# A helical minibinder against a bacterial glutathione S-transferase

The site on this bacterial glutathione S-transferase posed a problem of fitting nonpolar surfaces together. Alanines, phenylalanines, methionines and prolines lay across its helices and loops, with a few charged residues among them. A binder had to cover this uneven surface while leaving polar groups either paired or exposed to water.

Target sequence: MSEIILHHYEMSPFSEKIRRILAYKNLAWRSVDAPMMNPKPKLTPLTGGYRRIPVMQIGADVYCDTAIIASALEQRHPERTIFPDGCEGAATLLALWADRHFFMMAVPLALVAADAFLPPEFKADREAMAPQMKFDRLKEALPDSRNQVRAFCELIGRQLLGRRFLLGDKFSVADAAIYHCVWFLRTVPDAKPLIQAQAPLVDWYKRLEEMGRGKETPMDADEALAVAKAATPATREQEDPADPNGRRPGERVTLLPDDYALDPIEGTIVALSSQEIAIRREDPQVGEVVVHFPRIGYRIIA

Starting binder, 75 residues: MEEKYAKIVEKFKGFKNIEEYKEALKELEEALEEAREELEKVKDDEDLKELKKEVEYYIDLLEYGIKIFKYFYGK

Computed backbone of the complex, before any changes:
């Protein structure tokens, strides 16, 4: 019986997406406090260099990106599904829009408002992730981001008229994904009134907020590393016969995100599907681990 | 208000010890209380609607900024 371990930090919006899912499913999980900036010496041995937070760990299986974390939680705990009533496609595509577009429009509003309070090393860390993260570029983007966020909040508010959740009467991954963007923005001065102008959005936010955090217990980062070292990865080899580029288990590849924080991660393919790629890697501190990524949003280089 | 706020933050950037952090936080919290008192003076006056909005914005900025400040410099 392997525990769910989440490497996260409290202010992480993407971590809040996963915390909503853990709460909704009422799951027991171990909470490991991760640095919000590089270096991340107690995370890197697990991921091979992937730096984004959160990262989920189950024994020696490591899940990078909230899309694959959500999928893994659903597969492991299918009760209280996050894909009710056949909504998997719509919910997943809406979640991808939230994670990759809504969030990127939110960033200028949040970071520019925080500028005077942010340590110089944090600003440098974020600017190193992508050229568009430079604060001058964020300031230039601010008027357009205000317009986009207002439009998004209005559409979300309209969608929620007569519905408890975005896609109907039941919580889905779309709710978790849009929630983390609103959670990120709710106290930002330029965004707070845009959100508050939409009563259905405010009511929906409170419903999700009240779900709690599941059965969270703290775990030390060194204990998490020891768990991985003592475990054998559970992931079995899986071929994708329809892979359009002929990728197969046993190939050595490099993976990286396609948008920002383009840190390459090297390993040997273990499992493939249309939605997932899992690679095996070896590390002196943790031994053998299998690291899981979504296919969407990631590049594979042979 | 924004300028006073920025000067407070600039004065205490780069803290080396807990006492400098506590002093900076105290000054930020005092600025927030001053802004809240200004809001009470203007909140019910229809002729001061735009000033009310400005004060509300600065309250939001101070609350957000204090949250960020505590997170990065806390304890």
């Amino acid at each position: 019986m392997s525990e769910i371990i989440l490497h996260h930090y409290e202010m992480s919006p993407f971590s809040e997406k996963i915390r909503r899912i853990l709460a909704y499913k009422n799951l027991a999980w171990r909470s490991v406090d991760a640095p919000m900036m590089n270096p991340k010496p107690k995370l890197t041995p697990l991921t091979g260099g992937y730096r984004r937070i959160p990262v989920m760990q189950i024994g020696a299986d490591v899940y990078c990106d909230t899309a694959i974390i959500a999928s893994a939680l659903e597969q492991r705990h299918p009760e209280r599904t996050i894909f009710p009533d056949g909504c998997e496609g719509a919910a997943t595509l809406l979640a991808l829009w939230a994670d990759r577009h809504f969030f990127m429009m939110a960033v200028p509003l949040a970071l520019v408002a925080a500028d005077a309070f942010l340590p110089p090393e944090f600003k440098a860390d974020r600017e190193a992730m992508a050229p568009q993260m430079k604060f001058d570029r964020l300031k230039e983007a601010l008027p357009d981001s205000r317009n986009q966020v207002r439009a998004f909040c209005e559409l979300i508010g309209r969608q929620l008229l007569g519905r408890r959740f975005l896609l109907g009467d039941k919580f889905s991954v779309a709710d978790a994904a849009i929630y983390h963007c609103v959670w990120f923005l709710r106290t930002v001065p330029d965004a707070k009134p845009l959100i508050q102008a939409q009563a259905p959005l405010v009511d929906w936010y409170k419903r999700l907020e009240e779900m709690g955090r599941g059965k969270e217990t703290p775990m030390d980062a060194d204990e998490a590393l020891a768990v991985a070292k003592a475990a054998t990865p559970a992931t079995r080899e899986q071929e994708d016969p329809a892979d359009p580029n002929g990728r197969r288990p046993g190939e050595r590849v490099t993976l990286l995100p396609d948008d920002y924080a383009l840190d390459p991660i090297e390993g040997t393919i273990v499992a493939l599907s249309s939605q997932e790629i899992a690679i095996r890697r070896e590390d002196p501190q943790v031994g053998e681990v299998v690291v899981h990524f979504p296919r969407i949003g990631y590049r594979i280089i042979a | 208000m924004e300028e006073k706020y920025a000067k407070i933050v600039e004065k205490f950037k780069g803290f080396k010890n807990i006492e400098e952090y506590k002093e900076a936080l105290k000054e930020l919290e005092e600025a927030l209380e001053e802004a809240r008192e200004e809001l009470e003076k203007v909140k019910d006056d229809e002729d001061l609607k735009e000033l009310k909005k400005e004060v509300e914005y600065y309250i939001d900025l101070l609350e957000y900024g204090i949250k960020i400040f505590k997170y990065f410099y806390g304890k």

All structures and binding effects described here came from calculation, and none from experiment.

The starting binder lay against the target mainly through its third helix. From that helix, Tyr57, Asp60 and Leu61 met the target's Pro189, and Asp60 formed a salt bridge with the target's Lys192. Further along, the binder's Tyr64 and Ile68 faced the target helix carrying Ala114 and Phe117, while Tyr71, Phe72 and Tyr73 reached the surface around the target's Met36 and Pro119. Each variant was built on the best design so far, called the reference, and compared with it.

## The first helix and the approach to Pro189

The first variant put glutamate in place of Tyr5 and proline in place of Leu61, and it came out far behind in the prediction. In the starting design, Tyr5 had rested on the target's Phe117 and Leu61 on its Pro189. With the changes, the binder could no longer be placed reliably on the target. Proline lacks the backbone NH that a helix needs, so it may have distorted the main binding helix, and glutamate is a poor partner for an aromatic face. Either could have contributed, and both were dropped.

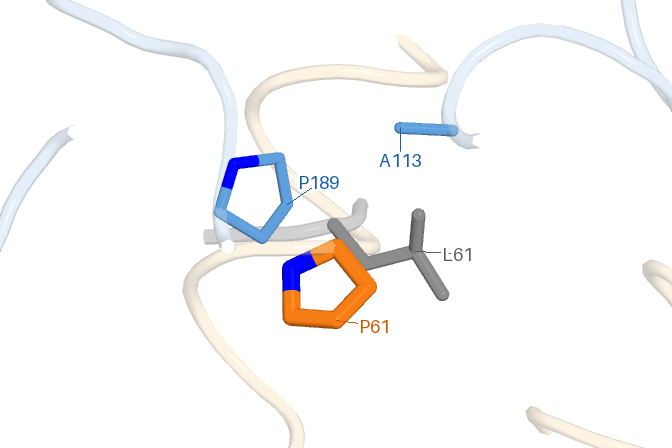
Proline in place of the binder's Leu61, near the target's Ala113 and Pro189, with the old side chain gray, the new one orange and target residues blue. Each close-up shows one of several predicted models, with close polar atoms joined by dashes; the discussion ignores those that don't recur across predictions.

Alanine in place of Glu2 left the modelled interaction about the same. Neither side chain, at the start of the first helix, made lasting contact with the target, so there was probably little to gain or lose. The starting design remained the reference.

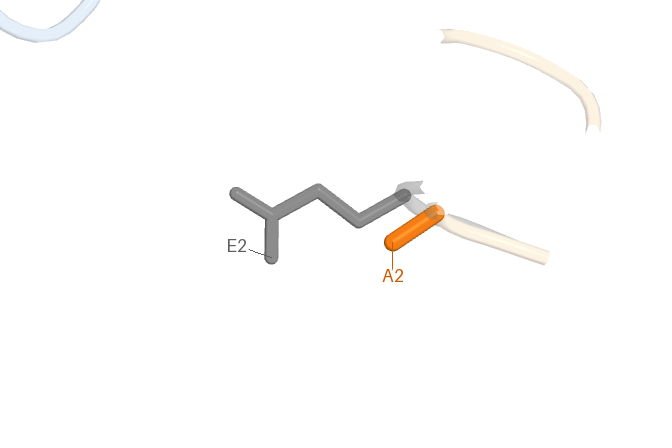
Alanine in place of the binder's Glu2, with no target residue near enough to be drawn.

Glutamine in place of Lys16, together with threonine in place of Glu27, was expected to help. Lys16 had found no steady partner, whereas Gln16 just grazed the target's Ala116. Position 27, in the second helix, stayed clear of the target with either residue. A neutral amide may sit more easily than a charge beside a nonpolar patch, but so faint a contact was a thin explanation, and the changes were not separated. This variant became the reference.

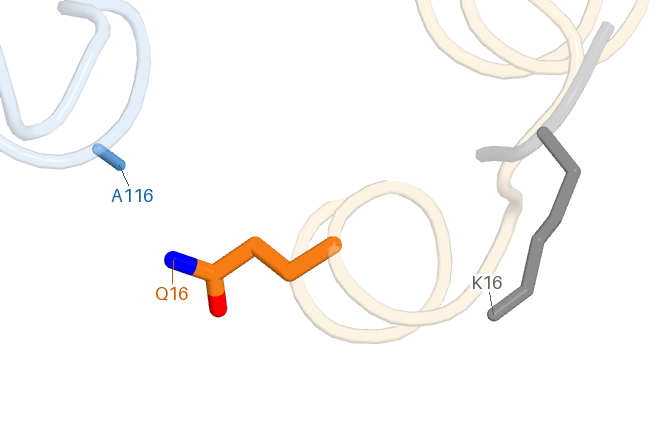
Glutamine in place of the binder's Lys16, beside the target's Ala116, with the old binder laid onto the new pose.

## The middle of the third helix and the surface around Phe117

With phenylalanine in place of Tyr64, the modelled interaction got weaker. Tyr64, midway along the third helix, had hydrogen-bonded to the backbone of the target's Ala110 while packing against that residue, Ala113, Ala114, Thr187, Val188 and Pro189. Phenylalanine kept the rest of this packing but lost both the bond and the contact with Ala110. Since the two side chains differ only by a hydroxyl, that group probably mattered by pairing with the target's backbone in otherwise nonpolar surroundings. Tyrosine was retained.

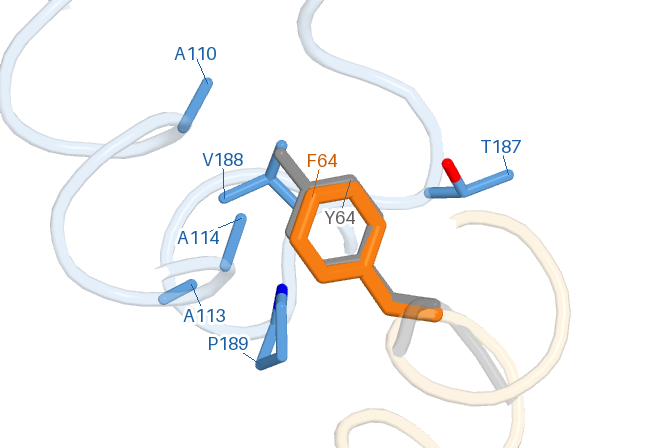
Phenylalanine in place of the binder's Tyr64, among the target's Ala110, Ala113, Ala114, Thr187, Val188 and Pro189.

The next variant combined alanine in place of Glu2, lysine in place of Gln16 and isoleucine in place of Val42, and it finished roughly level in the prediction. Restoring lysine removed the light touch on the target's Ala116, and positions 2 and 42 had no steady contact before or after. This cautioned against crediting the earlier gain to Gln16 alone, although opposing effects could have cancelled here. The reference was unchanged.

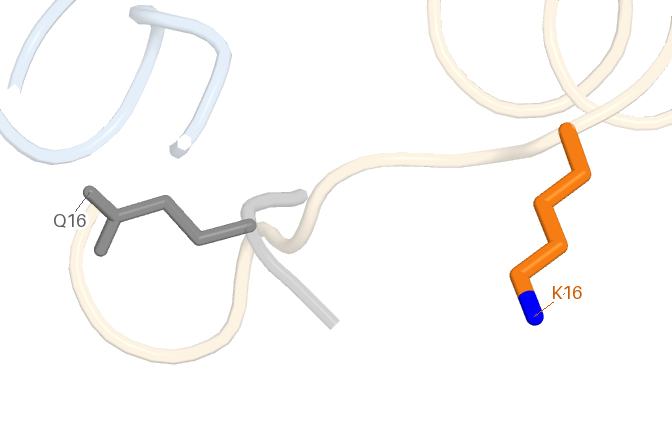
Lysine in place of the binder's Gln16, with the old binder laid onto the new pose and no target residue within drawing range.

Lysine in place of Leu28, with leucines in place of Ile66 and Ile68, was expected to hurt badly. Leu28, from the second helix, had packed against the target's Phe117, Ile66 had brushed it, and Ile68 had covered both Phe117 and Ala114. Afterwards none of these positions held Phe117, and only the contact between Leu68 and Ala114 survived. Uncovering that ring was a plausible cause, and a lysine among nonpolar side chains may also have unsettled the binder's own packing. The loss could not be assigned to one change, and none was kept.

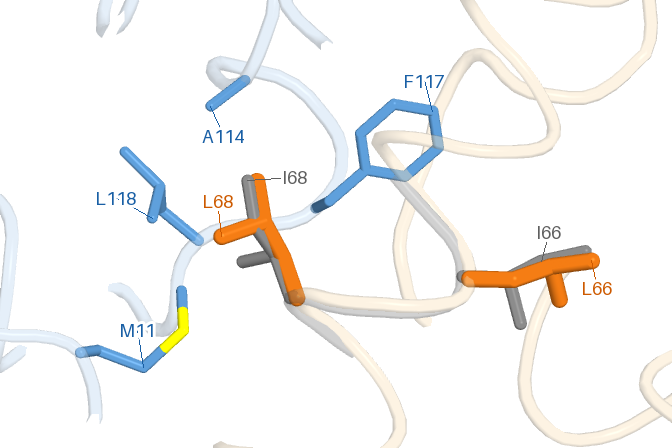
Leucines in place of the binder's Ile66 and Ile68, with the target's Met11, Ala114, Phe117 and Leu118.

Tyrosine in place of Phe15 made little difference to the predicted binding. Phe15, in the first helix, had lain against the target's Ala116 and Phe117, and tyrosine held neither steadily. Elsewhere, the binder's Lys67 gained packing on the target's Met11, while its Tyr73 came away from Pro119. The interface may have traded some contacts for others of similar worth. Phenylalanine stayed in the reference.

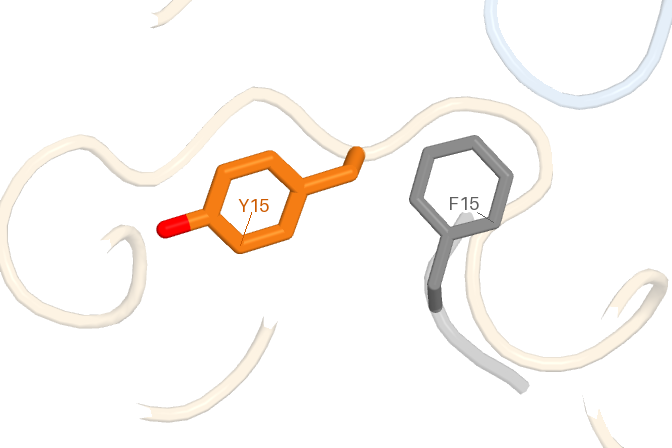
Tyrosine in place of the binder's Phe15, with the old binder laid onto the new pose and no target residue close enough to appear.

## The end of the third helix, toward Met36 and Pro119

A variant with leucine in place of Lys67 and valine in place of Phe72 came out behind in the prediction. Lys67 had sat near the like charge of the target's Arg186, and leucine removed that pairing while only skimming Thr187. Phe72 had spanned the target's Met36, Leu118, Pro119 and Phe122, but the smaller valine reached only Met36 and Pro119. The binder's Tyr71 gained a contact with the target's Glu10. The lost aromatic coverage seemed the likelier cause, although it was not isolated, and the variant was set aside.

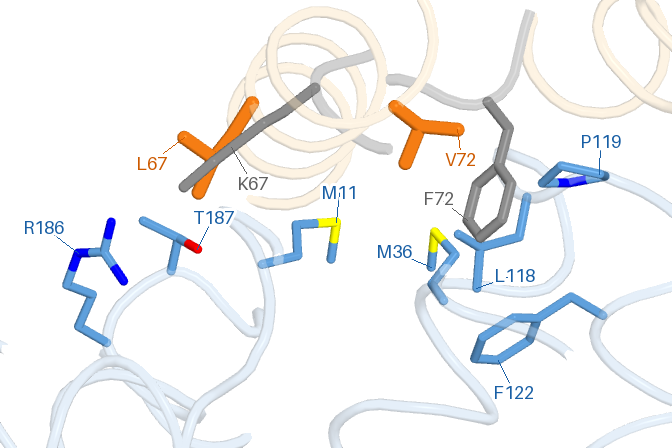
Valine in place of the binder's Phe72 and leucine in place of its Lys67, with the target's Met36, Leu118, Pro119, Phe122, Arg186 and Thr187.

The modelled interaction weakened with valine in place of Ile68. Valine still touched the target's Ala114 and Phe117, so the identity of the partners did not explain the result. Being one carbon shorter, it probably filled the space less completely. Together with the earlier loss of Phe117 contact by leucine, this suggested that both length and branching mattered here. Isoleucine was kept.

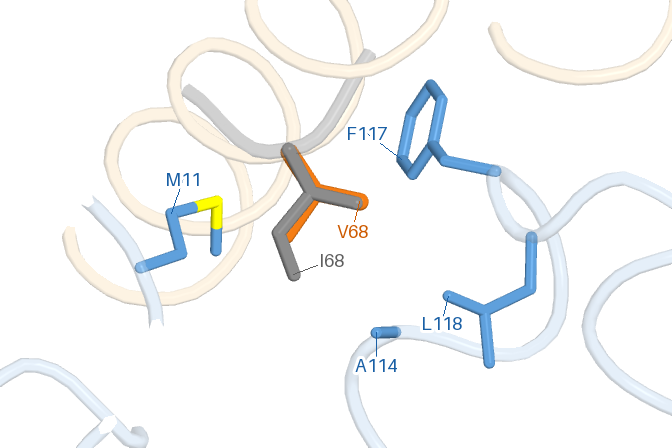
Valine in place of the binder's Ile68, near the target's Met11, Ala114, Phe117 and Leu118.

Glutamine in place of Tyr73 was expected to hurt. The tyrosine, near the binder's C-terminus, had packed on the target's Pro119, whereas glutamine made no lasting contact. Aromatic faces pair well with proline rings, and a flexible polar side chain was probably a poor substitute. The reference kept its tyrosine.

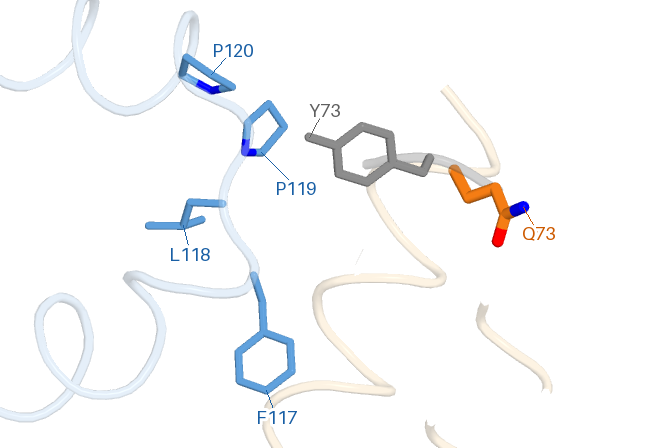
Glutamine in place of the binder's Tyr73, beside the target's Phe117, Leu118, Pro119 and Pro120.

## The binder's loop, second helix and interface rim

With proline in place of Glu19, the modelled interaction got stronger. This position, in the loop between the first two helices, had no steady target contact in either form, so contacts offered no explanation. Proline restricts the backbone and may have steadied the loop in a useful shape. Pro19 was carried into the new reference.

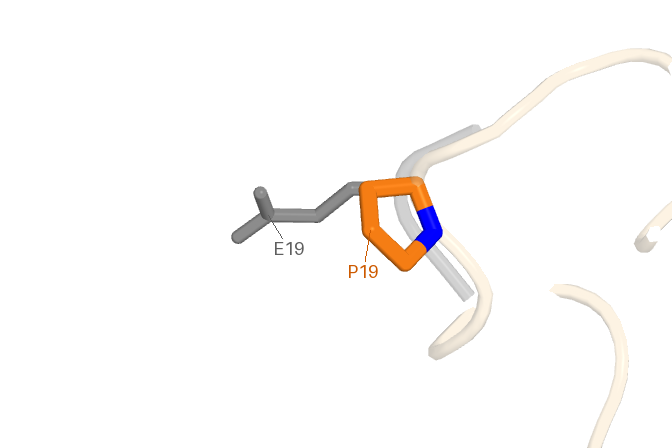
Proline in place of the binder's Glu19, with no target residue near enough to be shown.

Glutamate in place of Lys67 left the prediction essentially where it was. In the current reference, Lys67 hydrogen-bonded to the target's Thr187, and glutamate gave that up without finding a steady partner. The bond may have been worth little, as is common where water competes, or its loss may have been offset by a charge better suited to the target's nearby Arg186. The change was not adopted in this variant.

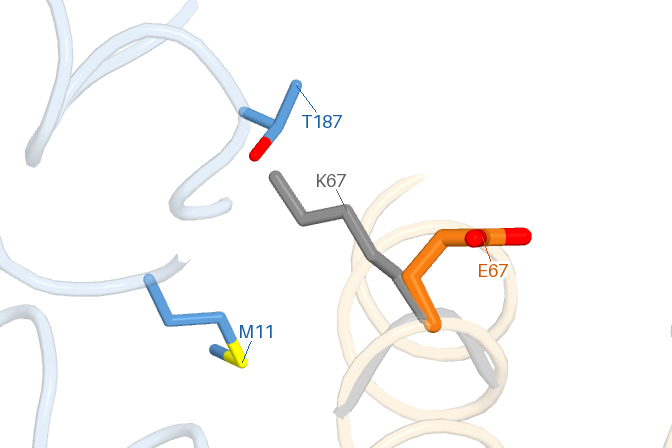
Glutamate in place of the binder's Lys67, near the target's Met11 and Thr187.

Valine in place of Ala31, isoleucine in place of Val42 and glutamate in place of Lys67 together came out ahead in the prediction. The bond to the target's Thr187 was again lost, and positions 31 and 42, both in the second helix, had no steady target contact before or after. Larger nonpolar side chains may have improved packing within the binder. Glu67 alone had been neutral, and Ile42 had appeared in a neutral combination, but Val31 was never tested by itself, so the gain belonged to the set. All three entered the reference.

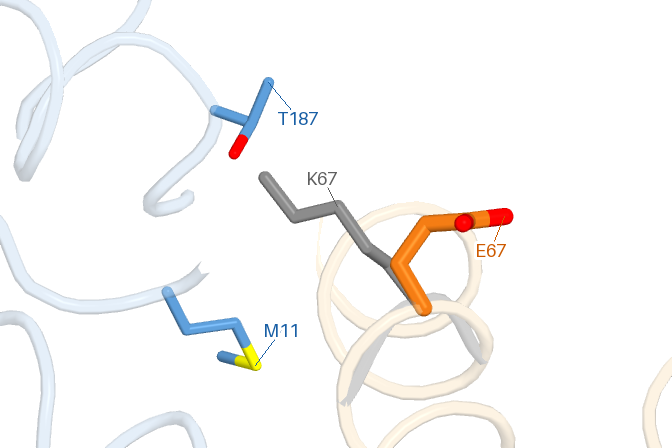
Glutamate in place of the binder's Lys67 in the combined variant, with the target's Met11 and Thr187.

Glutamates in place of Lys22 and Lys41, with lysine in place of Arg36, made the modelled interaction weaker. None of these second-helix positions touched the target steadily in either design, leaving the result unexplained by contacts. The binder became more negative, which might have disturbed its internal charge pairs or its longer-range attraction to the target. The reference stood.

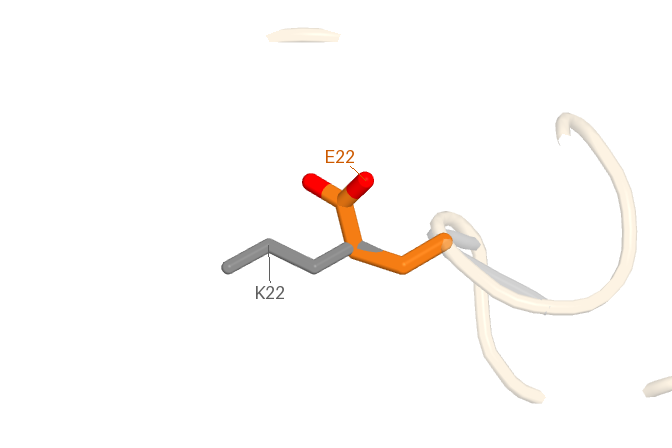
Glutamate in place of the binder's Lys22, with no target residue close enough to draw.

## The binder's loop and the rings beside Pro119

A variant carrying glutamate in place of Ile18, tyrosine in place of Phe72 and histidine in place of Tyr73 fell behind in the prediction. Loop position 18 had no steady target contact either way. Tyr72 kept the phenylalanine's partners on the target, Met36, Leu118, Pro119 and Phe122. His73 still packed on Pro119 and added a hydrogen bond to the backbone of Phe117. The contacts therefore did not account for the loss. Burying the new hydroxyl, shrinking the ring at position 73 or removing nonpolar support from the loop could each have contributed. These changes were discarded.

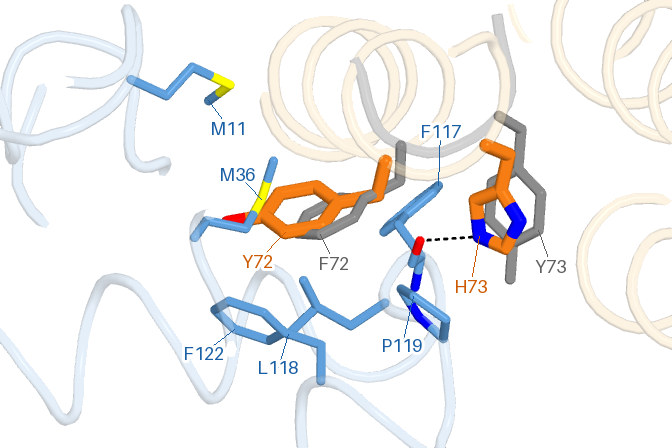
Tyrosine in place of the binder's Phe72 and histidine in place of its Tyr73, with the target's Met36, Phe117, Leu118, Pro119 and Phe122.

## The whole interface

The best design was the variant that brought in Val31, Ile42 and Glu67, on top of Gln16, Thr27 and Pro19. It came out far ahead of the starting design in the prediction, with a confidently modelled interface.

Final binder: MEEKYAKIVEKFKGFQNIPEYKEALKTLEEVLEEAREELEKIKDDEDLKELKKEVEYYIDLLEYGIEIFKYFYGK

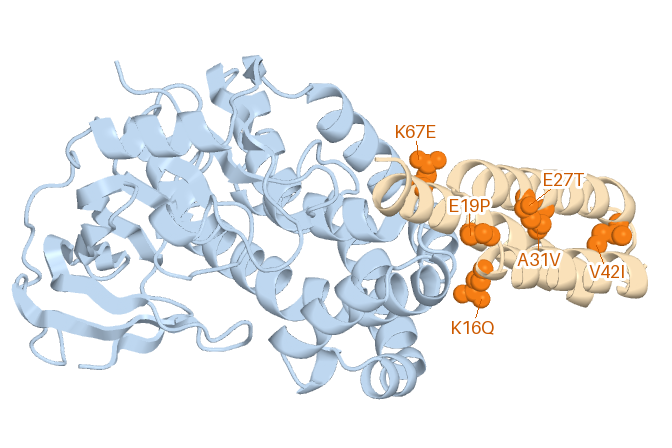
The whole final complex, with the target pale blue, the binder pale orange and side chains that differ from the start shown as orange spheres.

Of the changed residues, only Gln16 made steady target contact in this model, through a hydrogen bond to the backbone of Ala116. The gains may therefore have come largely from better support for an existing binding face.

For this target, the predictions favored a continuous third helix presenting large, closely fitting side chains. On the binder, that meant tyrosine at 64, with its hydroxyl reaching the backbone of the target's Ala110, and isoleucine at 68 against Ala114 and Phe117. They also favored an aromatic ring at 73 on the target's Pro119 and, less directly, phenylalanine at 72 across Met36, Leu118, Pro119 and Phe122.

In the best model, the binder's Phe12, Phe15, Leu28 and Leu61 also enclosed the target's Phe117. The binder's Tyr57 lay on Pro189 and its Tyr71 on Met11 and Met36, while its Asp60 and Glu63 formed salt bridges with the target's Lys192. Most of these positions were never varied alone. Position 67 tolerated either charge.

The predictions argued against removing the Tyr64 hydroxyl or trimming the side chains that covered the nonpolar patch. Combinations that put charges where nonpolar residues had met the target's Phe117, or proline within the binding helix, fared worst. Proline was favored in the binder's loop at position 19, and an added hydrogen bond was no guarantee of a stronger modelled interaction.